Q: The target is an ABM domain-containing protein from bacteria: MTAGAGPTVICTYRVRRGREREFEALLACHWPALREAGLVTAELSQVYRGADETGKTVFVEIFTWRDAAAVEEAHRRAEVTALWRPMGALCEERLGRPAMEFPHVQRVTPRP

The starting minibinder is: RVPSSAGGRLLAFMAAGVIVWYVPETGEVRLTEAPELTPEELRENRADIRAVFGFESDEEVEEFVEAARREDVDALRRVIERARERRRR

Predicted complex (target, then binder):
């Protein structure tokens, strides 16, 4: 029904030990930058900090792109790409898994 | 160490093997370690820095990058604040 909105993404960030406060500060700037650039919906992002199965820190950021074109447009916005570089630099691969993952998802409403 | 930005804005950019953190409200500049960028990443990064800070020339971008390479916090603050003063006018 809401065919106008783009994909929802669950960003997973495997942050290097000792760099968690830096990364959290970058995340605090990330969604606001996307929103200011008109690239995401008005739904506030959800951000979580936790640990993977080996006890190492993981951050999760969930938001919805304005539309499919916004995903590509973000790569052309200096205020966004400038932020993505340090974000990526603070992350690491773990057990063969990439440092960052960005699966696109859809909300499912379970019914009894 | 990342500067405190409770309730305020924080800017962060990679340059010359560091992340440059800048707090507009206080003028605080801090540096933390970052990996080297590939030549392609460096070109894109310089363009991003120029666009975001509103530097008017490649010379200003080089001033920023050189200050970062020297880890000269005062020089970084001066070049950033010069550009910000210009934009407020």
């Amino acid at each position: 029904m809401t065919a106008g909105a783009g994909p929802t993404v669950i960003c997973t960030y495997r942050v290097r030990r000792g760099r968690e406060r830096e990364f959290e500060a970058l995340l605090a700037c990330h969604w606001p930058a996307l929103r200011e650039a008109g690239l995401v919906t008005a739904e506030l992002s959800q951000v979580y900090r936790g640990a993977d199965e080996t006890g190492k820190t993981v951050f999760v950021e969930i938001f919805t792109w304005r539309d499919a074109a916004a995903v590509e447009e973000a790569h052309r916005r200096a205020e966004v790409t400038a932020l993505w570089r340090p974000m990526g630099a603070l992350c690491e691969e773990r057990l063969g898994r990439p440092a960052m993952e960005f699966p696109h998802v859809q909300r499912v409403t379970p019914r009894p | 160490r990342v500067p405190s930005s409770a309730g305020g804005r924080l800017l962060a950019f990679m340059a010359a093997g560091v992340i440059v953190w800048y707090v507009p409200e206080t003028g605080e500049v801090r540096l933390t370690e970052a990996p080297e960028l590939t030549p392609e990443e460096l070109r894109e990064n310089r363009a991003d820095i120029r666009a975001v800070f509103g530097f008017e020339s490649d010379e200003e971008v080089e001033e920023f990058v050189e200050a970062a390479r020297r880890e000269d916090v005062d020089a970084l603050r001066r070049v950033i604040e010069r550009a910000r003063e210009r934009r407020r006018r």

Where do they meet?

A: The site spans the target's loop residue Arg19 and two helical stretches, Glu22 to Cys29 and Ala78 to Leu90. The binder's strands lay Phe13, Met14, Ile19 and Trp21 against a largely nonpolar surface, while its first helix offers Glu44 and Asp48 to target Arg85. Every structure and binding effect described here is computed rather than measured.

Q: Taking the best design so far as the parent, should Phe13Arg go into affinity maturation?

A: No; it is predicted to undermine binding severely. Phe13, on the first strand, rests against target Ala82, whereas arginine only grazes target Pro86. The binder shifts, and its Ile19, Asn45 and Asp48 lose contacts. A charge probably suits this nonpolar patch poorly.

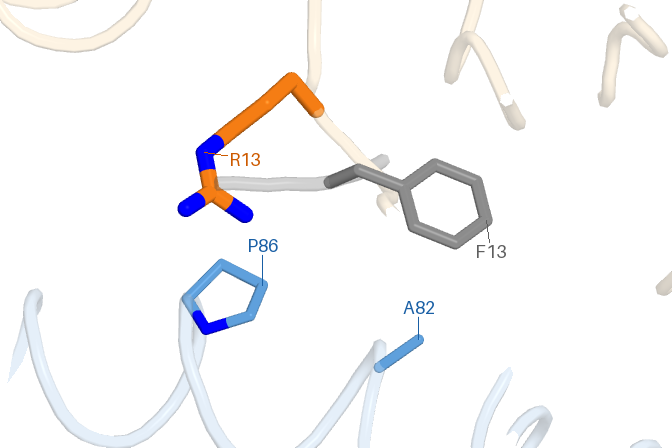
Phe13Arg, with the old side chain gray, the new one orange, and target Ala82 and Pro86 blue. Dashes in these pictures mark polar contacts in a single prediction; only those that persist from model to model count as bonds in the text.

Q: Following Glu36Arg and Asn45Ser, how does the binder compare?

A: It is predicted to bind better and becomes the parent. Loop position 36 has no steady target contact either way, and helix position 45 still touches target Arg85. Binder Asp48 gains packing against target Thr81, while binder Val52 loses target Glu79. The smaller serine may let the helix settle, but neither mutation can be credited alone.

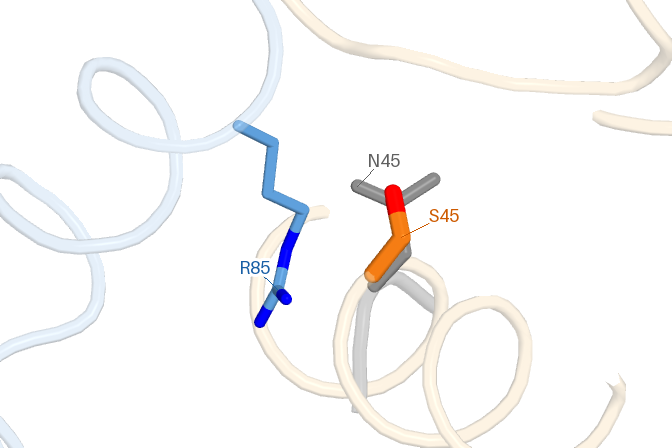
Asn45Ser, with target Arg85.

Q: Does the Asp48Leu mutant bind more tightly?

A: No; modelled binding is far weaker. From the helix, Asp48 forms a salt bridge with target Arg85 and hydrogen bonds to target Thr81 and the Ala82 backbone. Leucine keeps only packing against target Ala78 and Thr81, and binder Ser45 loses target Arg85. The polar network appears to matter greatly.

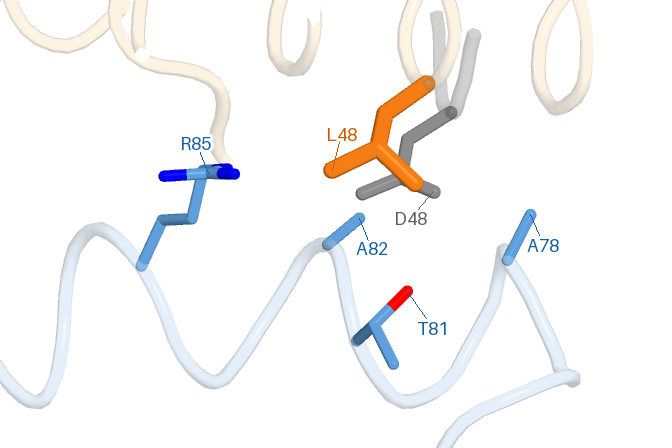
Asp48Leu, with target Ala78, Thr81, Ala82 and Arg85.

Q: How does Phe53Leu measure up?

A: It is expected to outperform the parent and is carried forward. Neither side chain at this helix position steadily touches the target, but binder loop residue Leu37 now meets target Arg85. The benefit may be indirect, through repacking within the binder.

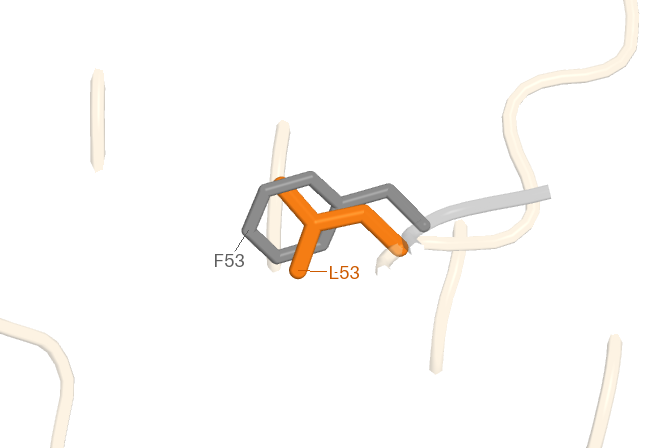
Phe53Leu, with no target residue close enough to draw.

Q: Does Phe13Tyr help or hurt?

A: It hurts predicted binding. Tyrosine loses the contact with target Ala82, and binder Leu37 leaves target Arg85. As with arginine, added polarity or length seems unwelcome at this strand position.

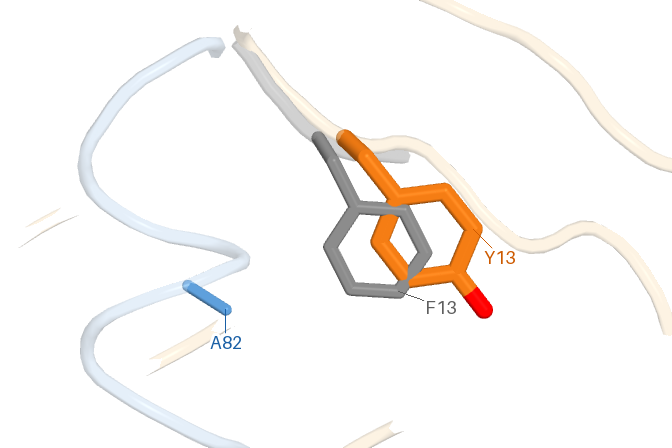
Phe13Tyr, with target Ala82.

Q: Do Met14Asp and Asp48Glu give better affinity?

A: No, far poorer computed affinity, in a different pose. On the first strand, Met14 covers target Arg85, Pro86 and Ala89; aspartate meets target Ala82 and Pro86. Binder Glu48 keeps the salt bridge but loses the hydrogen bonds. Either charge on a nonpolar surface or the longer acid could be responsible.

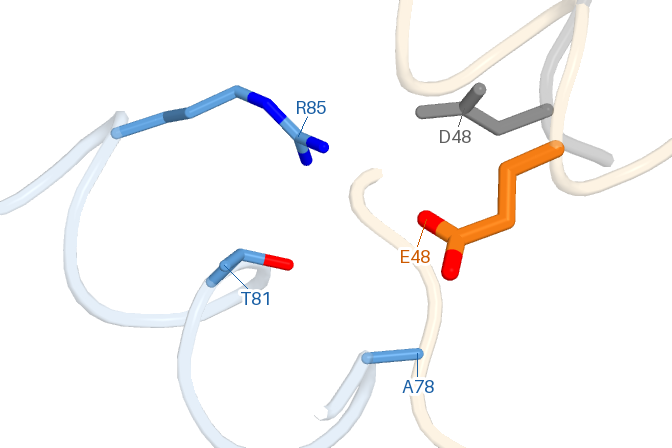
Asp48Glu, with the old binder laid onto the new pose beside target Ala78, Thr81 and Arg85.

Q: Are Ile19Thr and Glu41Val worth taking forward?

A: No; they are predicted to damage binding badly, and the binder cannot be placed reliably. In the parent, second-strand Ile19 sits against target Pro86 and Leu90, while helix residue Glu41 only brushes target Arg85. Lost hydrophobic packing is the likelier cause, though the pair does not isolate it.

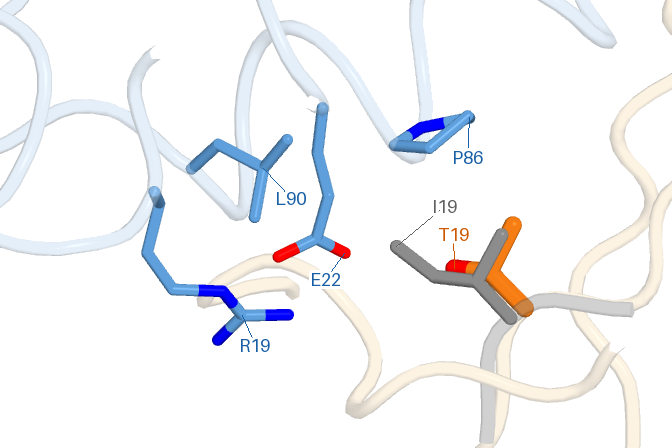
Ile19Thr, laid onto the parent's pose, with target Arg19, Glu22, Pro86 and Leu90.

Q: How does Thr32Trp compare with the parent?

A: It binds worse in the prediction. Thr32, on the third strand, hydrogen bonds to target Glu22. Tryptophan touches target Glu22 and Leu26 without that bond, and binder Trp21 and Leu37 lose contacts. Extra bulk apparently cannot replace the hydroxyl.

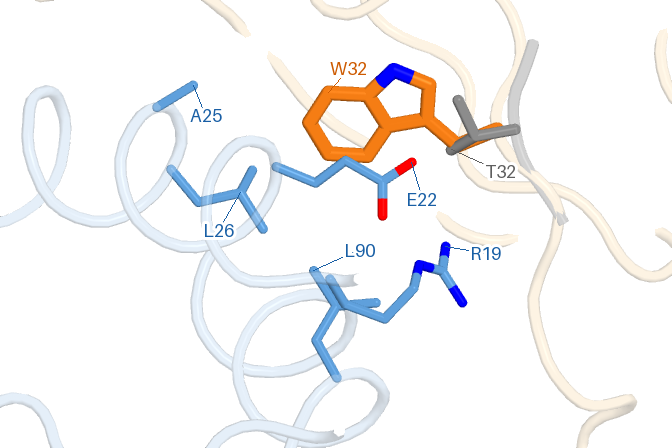
Thr32Trp, with target Arg19, Glu22, Ala25, Leu26 and Leu90.

Q: Is binding tighter with Ile19Gly?

A: No; it is predicted to be far weaker, with no dependable placement. Glycine removes the side chain that meets target Pro86 and Leu90 and may also loosen the strand. This single change suggests that binder Ile19 is an anchor.

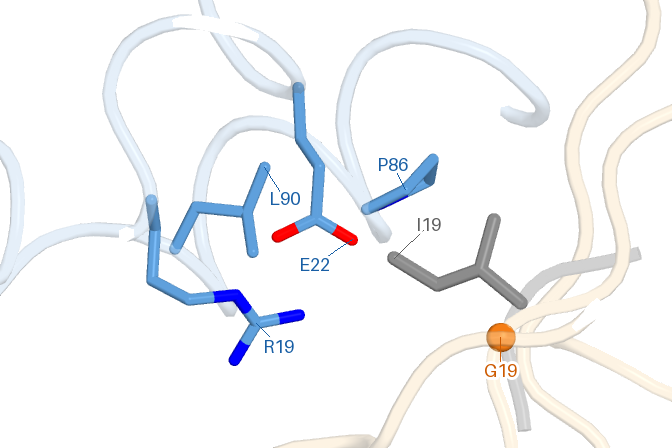
Ile19Gly, with target Arg19, Glu22, Pro86 and Leu90.

Q: How do Val2His and Ile19Pro affect the binder?

A: The mutant is expected to fall far short of the parent. Its position is uncertain, so its contacts cannot be read. The parent's loop residue Val2 touches target Glu22, but proline is the stronger suspect, since it replaces Ile19 and tends to disrupt strand pairing.

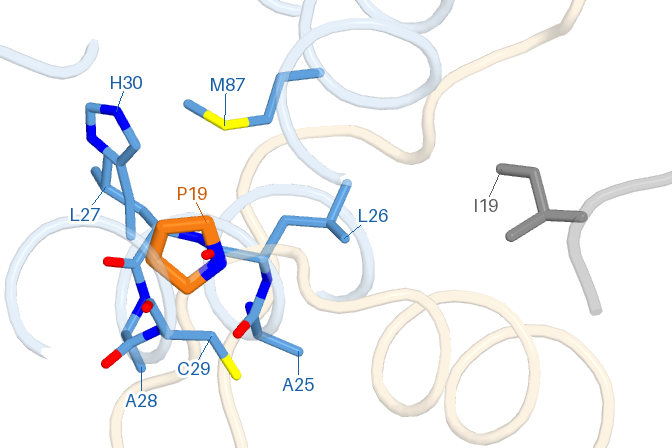
Ile19Pro, laid onto the parent's pose, with target residues including Ala25, Leu26, Cys29 and Met87.

Q: Does Thr32Ile help or hurt?

A: It hurts modelled binding. Isoleucine still touches target Glu22 but cannot hydrogen bond to it. Binder Leu10, Ala12 and Trp21 gain contacts, while Leu37 loses target Arg85. Again, added packing seems not to repay the missing bond.

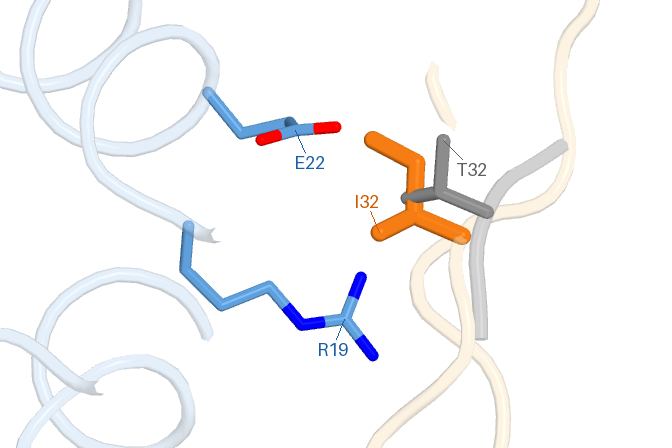
Thr32Ile, with target Arg19 and Glu22.

Q: Do Glu44Tyr and Val52Asn improve affinity?

A: No; predicted affinity is much poorer, and the pose changes. On the parent's helix, Glu44 pairs with target Arg85, and Val52 lies against target Ala78. Tyrosine instead meets target Arg19, and asparagine scarcely reaches target Arg85. Losing both a salt bridge and a nonpolar contact may dislodge the helix.

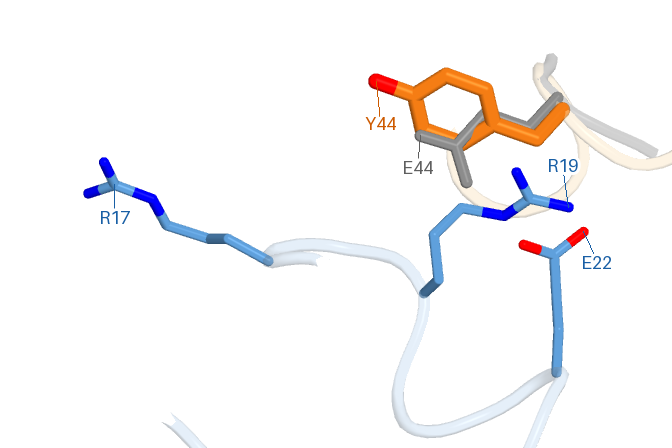
Glu44Tyr, with the old binder laid onto the new pose beside target Arg17, Arg19 and Glu22.

Q: Should Ser45Trp go into affinity maturation?

A: No; computed binding drops sharply. Tryptophan still contacts target Arg85, but binder Phe13, Leu37 and Asp48 lose packing against target Ala82, Arg85 and Thr81, respectively. The large ring probably crowds the interface.

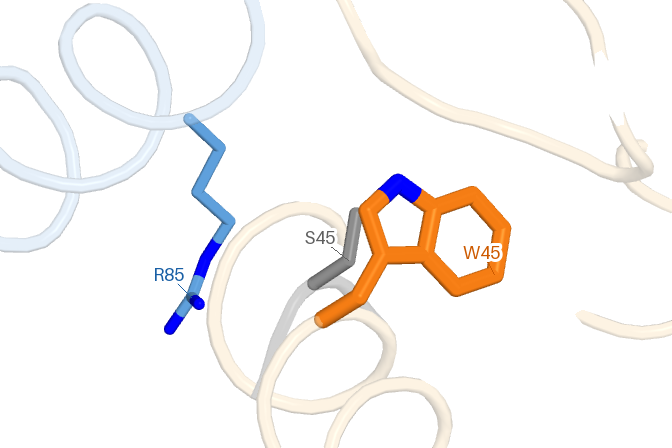
Ser45Trp, with target Arg85.

Q: Following Ala12Leu and Ala51Ser, how does binding compare?

A: It is predicted to be far worse. On the first strand, leucine reaches target Leu26, Leu83 and Pro86, where alanine makes only glancing contacts, but binder Phe13 and Leu37 lose their partners. Helix position 51 skims target Ala78 either way. Leucine may act as a wedge, though serine's share is unknown.

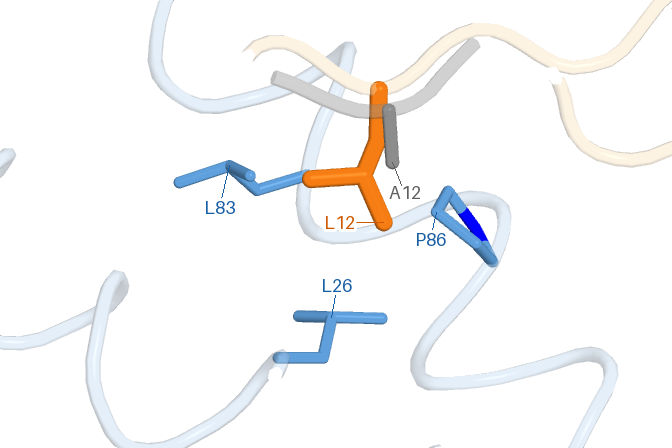
Ala12Leu, with target Leu26, Leu83 and Pro86.

Q: Does the mutant with Thr32Ser and Ser45Gln bind more tightly?

A: No; modelled binding is weaker. Serine keeps the hydrogen bond to target Glu22 but loses threonine's packing. Glutamine still touches target Arg85, yet binder Asp48 loses its salt bridge there. Either loss could explain the decline.

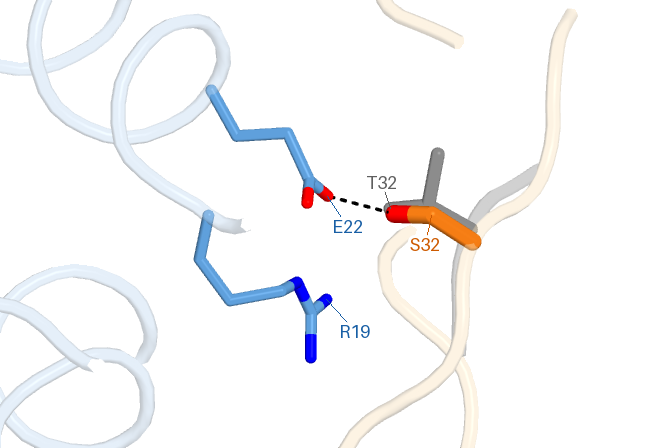
Thr32Ser, with target Arg19 and Glu22.

Q: How does Val2Leu fare?

A: It is expected to roughly match the parent, which stays. Leucine keeps the loop's contact with target Glu22 and adds target Arg21, with no evident benefit.

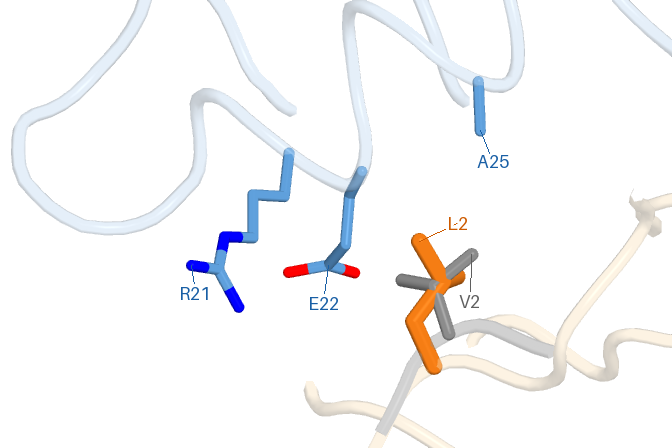
Val2Leu, with target Arg21, Glu22 and Ala25.

Q: Do Ser4Ala and Ser45Met help or hurt?

A: They hurt predicted binding. Loop position 4 has no lasting target contact in either form. Methionine only grazes target Arg85, which serine sits against, and binder Phe13 and Leu37 lose their contacts. This fits a preference for a small residue at position 45, without isolating it.

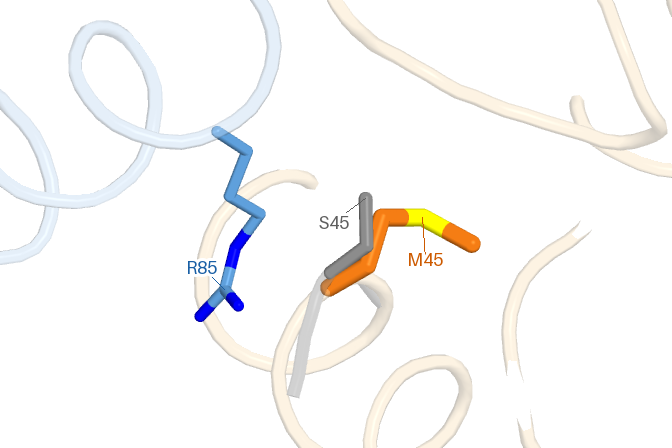
Ser45Met, with target Arg85.

Q: Which design is best overall?

A: The one carrying Glu36Arg, Asn45Ser and Phe53Leu. It is predicted to bind far better than the start, with a confidently modelled interface: RVPSSAGGRLLAFMAAGVIVWYVPETGEVRLTEAPRLTPEELRESRADIRAVLGFESDEEVEEFVEAARREDVDALRRVIERARERRRR

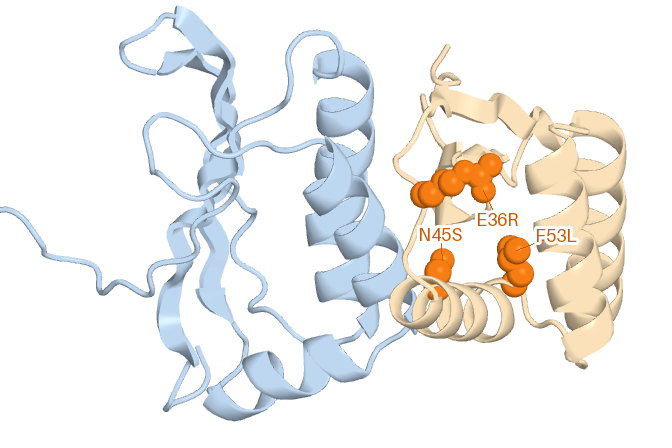
The final complex, with the target pale blue, the binder pale orange, and side chains that differ from the start as orange spheres.

Q: What does this target want from a binder?

A: The predictions favor hydrophobic strand residues, Phe13, Met14 and Ile19, over target Ala82, Pro86, Ala89 and Leu90, with binder Trp21 beside target Leu26. Around target Arg85, they favor the binder's acidic Glu44 and Asp48 and a small Ser45, with Asp48 also supplying hydrogen bonds. Binder Thr32 offers target Glu22 both a hydroxyl and packing, binder Val52 covers target Ala78, and binder Leu53 seems to help indirectly.

They disfavor polar replacements at binder position 13, giving up Ile19, removing the hydrogen bonds at 32 or 48, and adding bulk at 45 and possibly 12. New contacts appear to be worth little when they displace those already holding the interface together.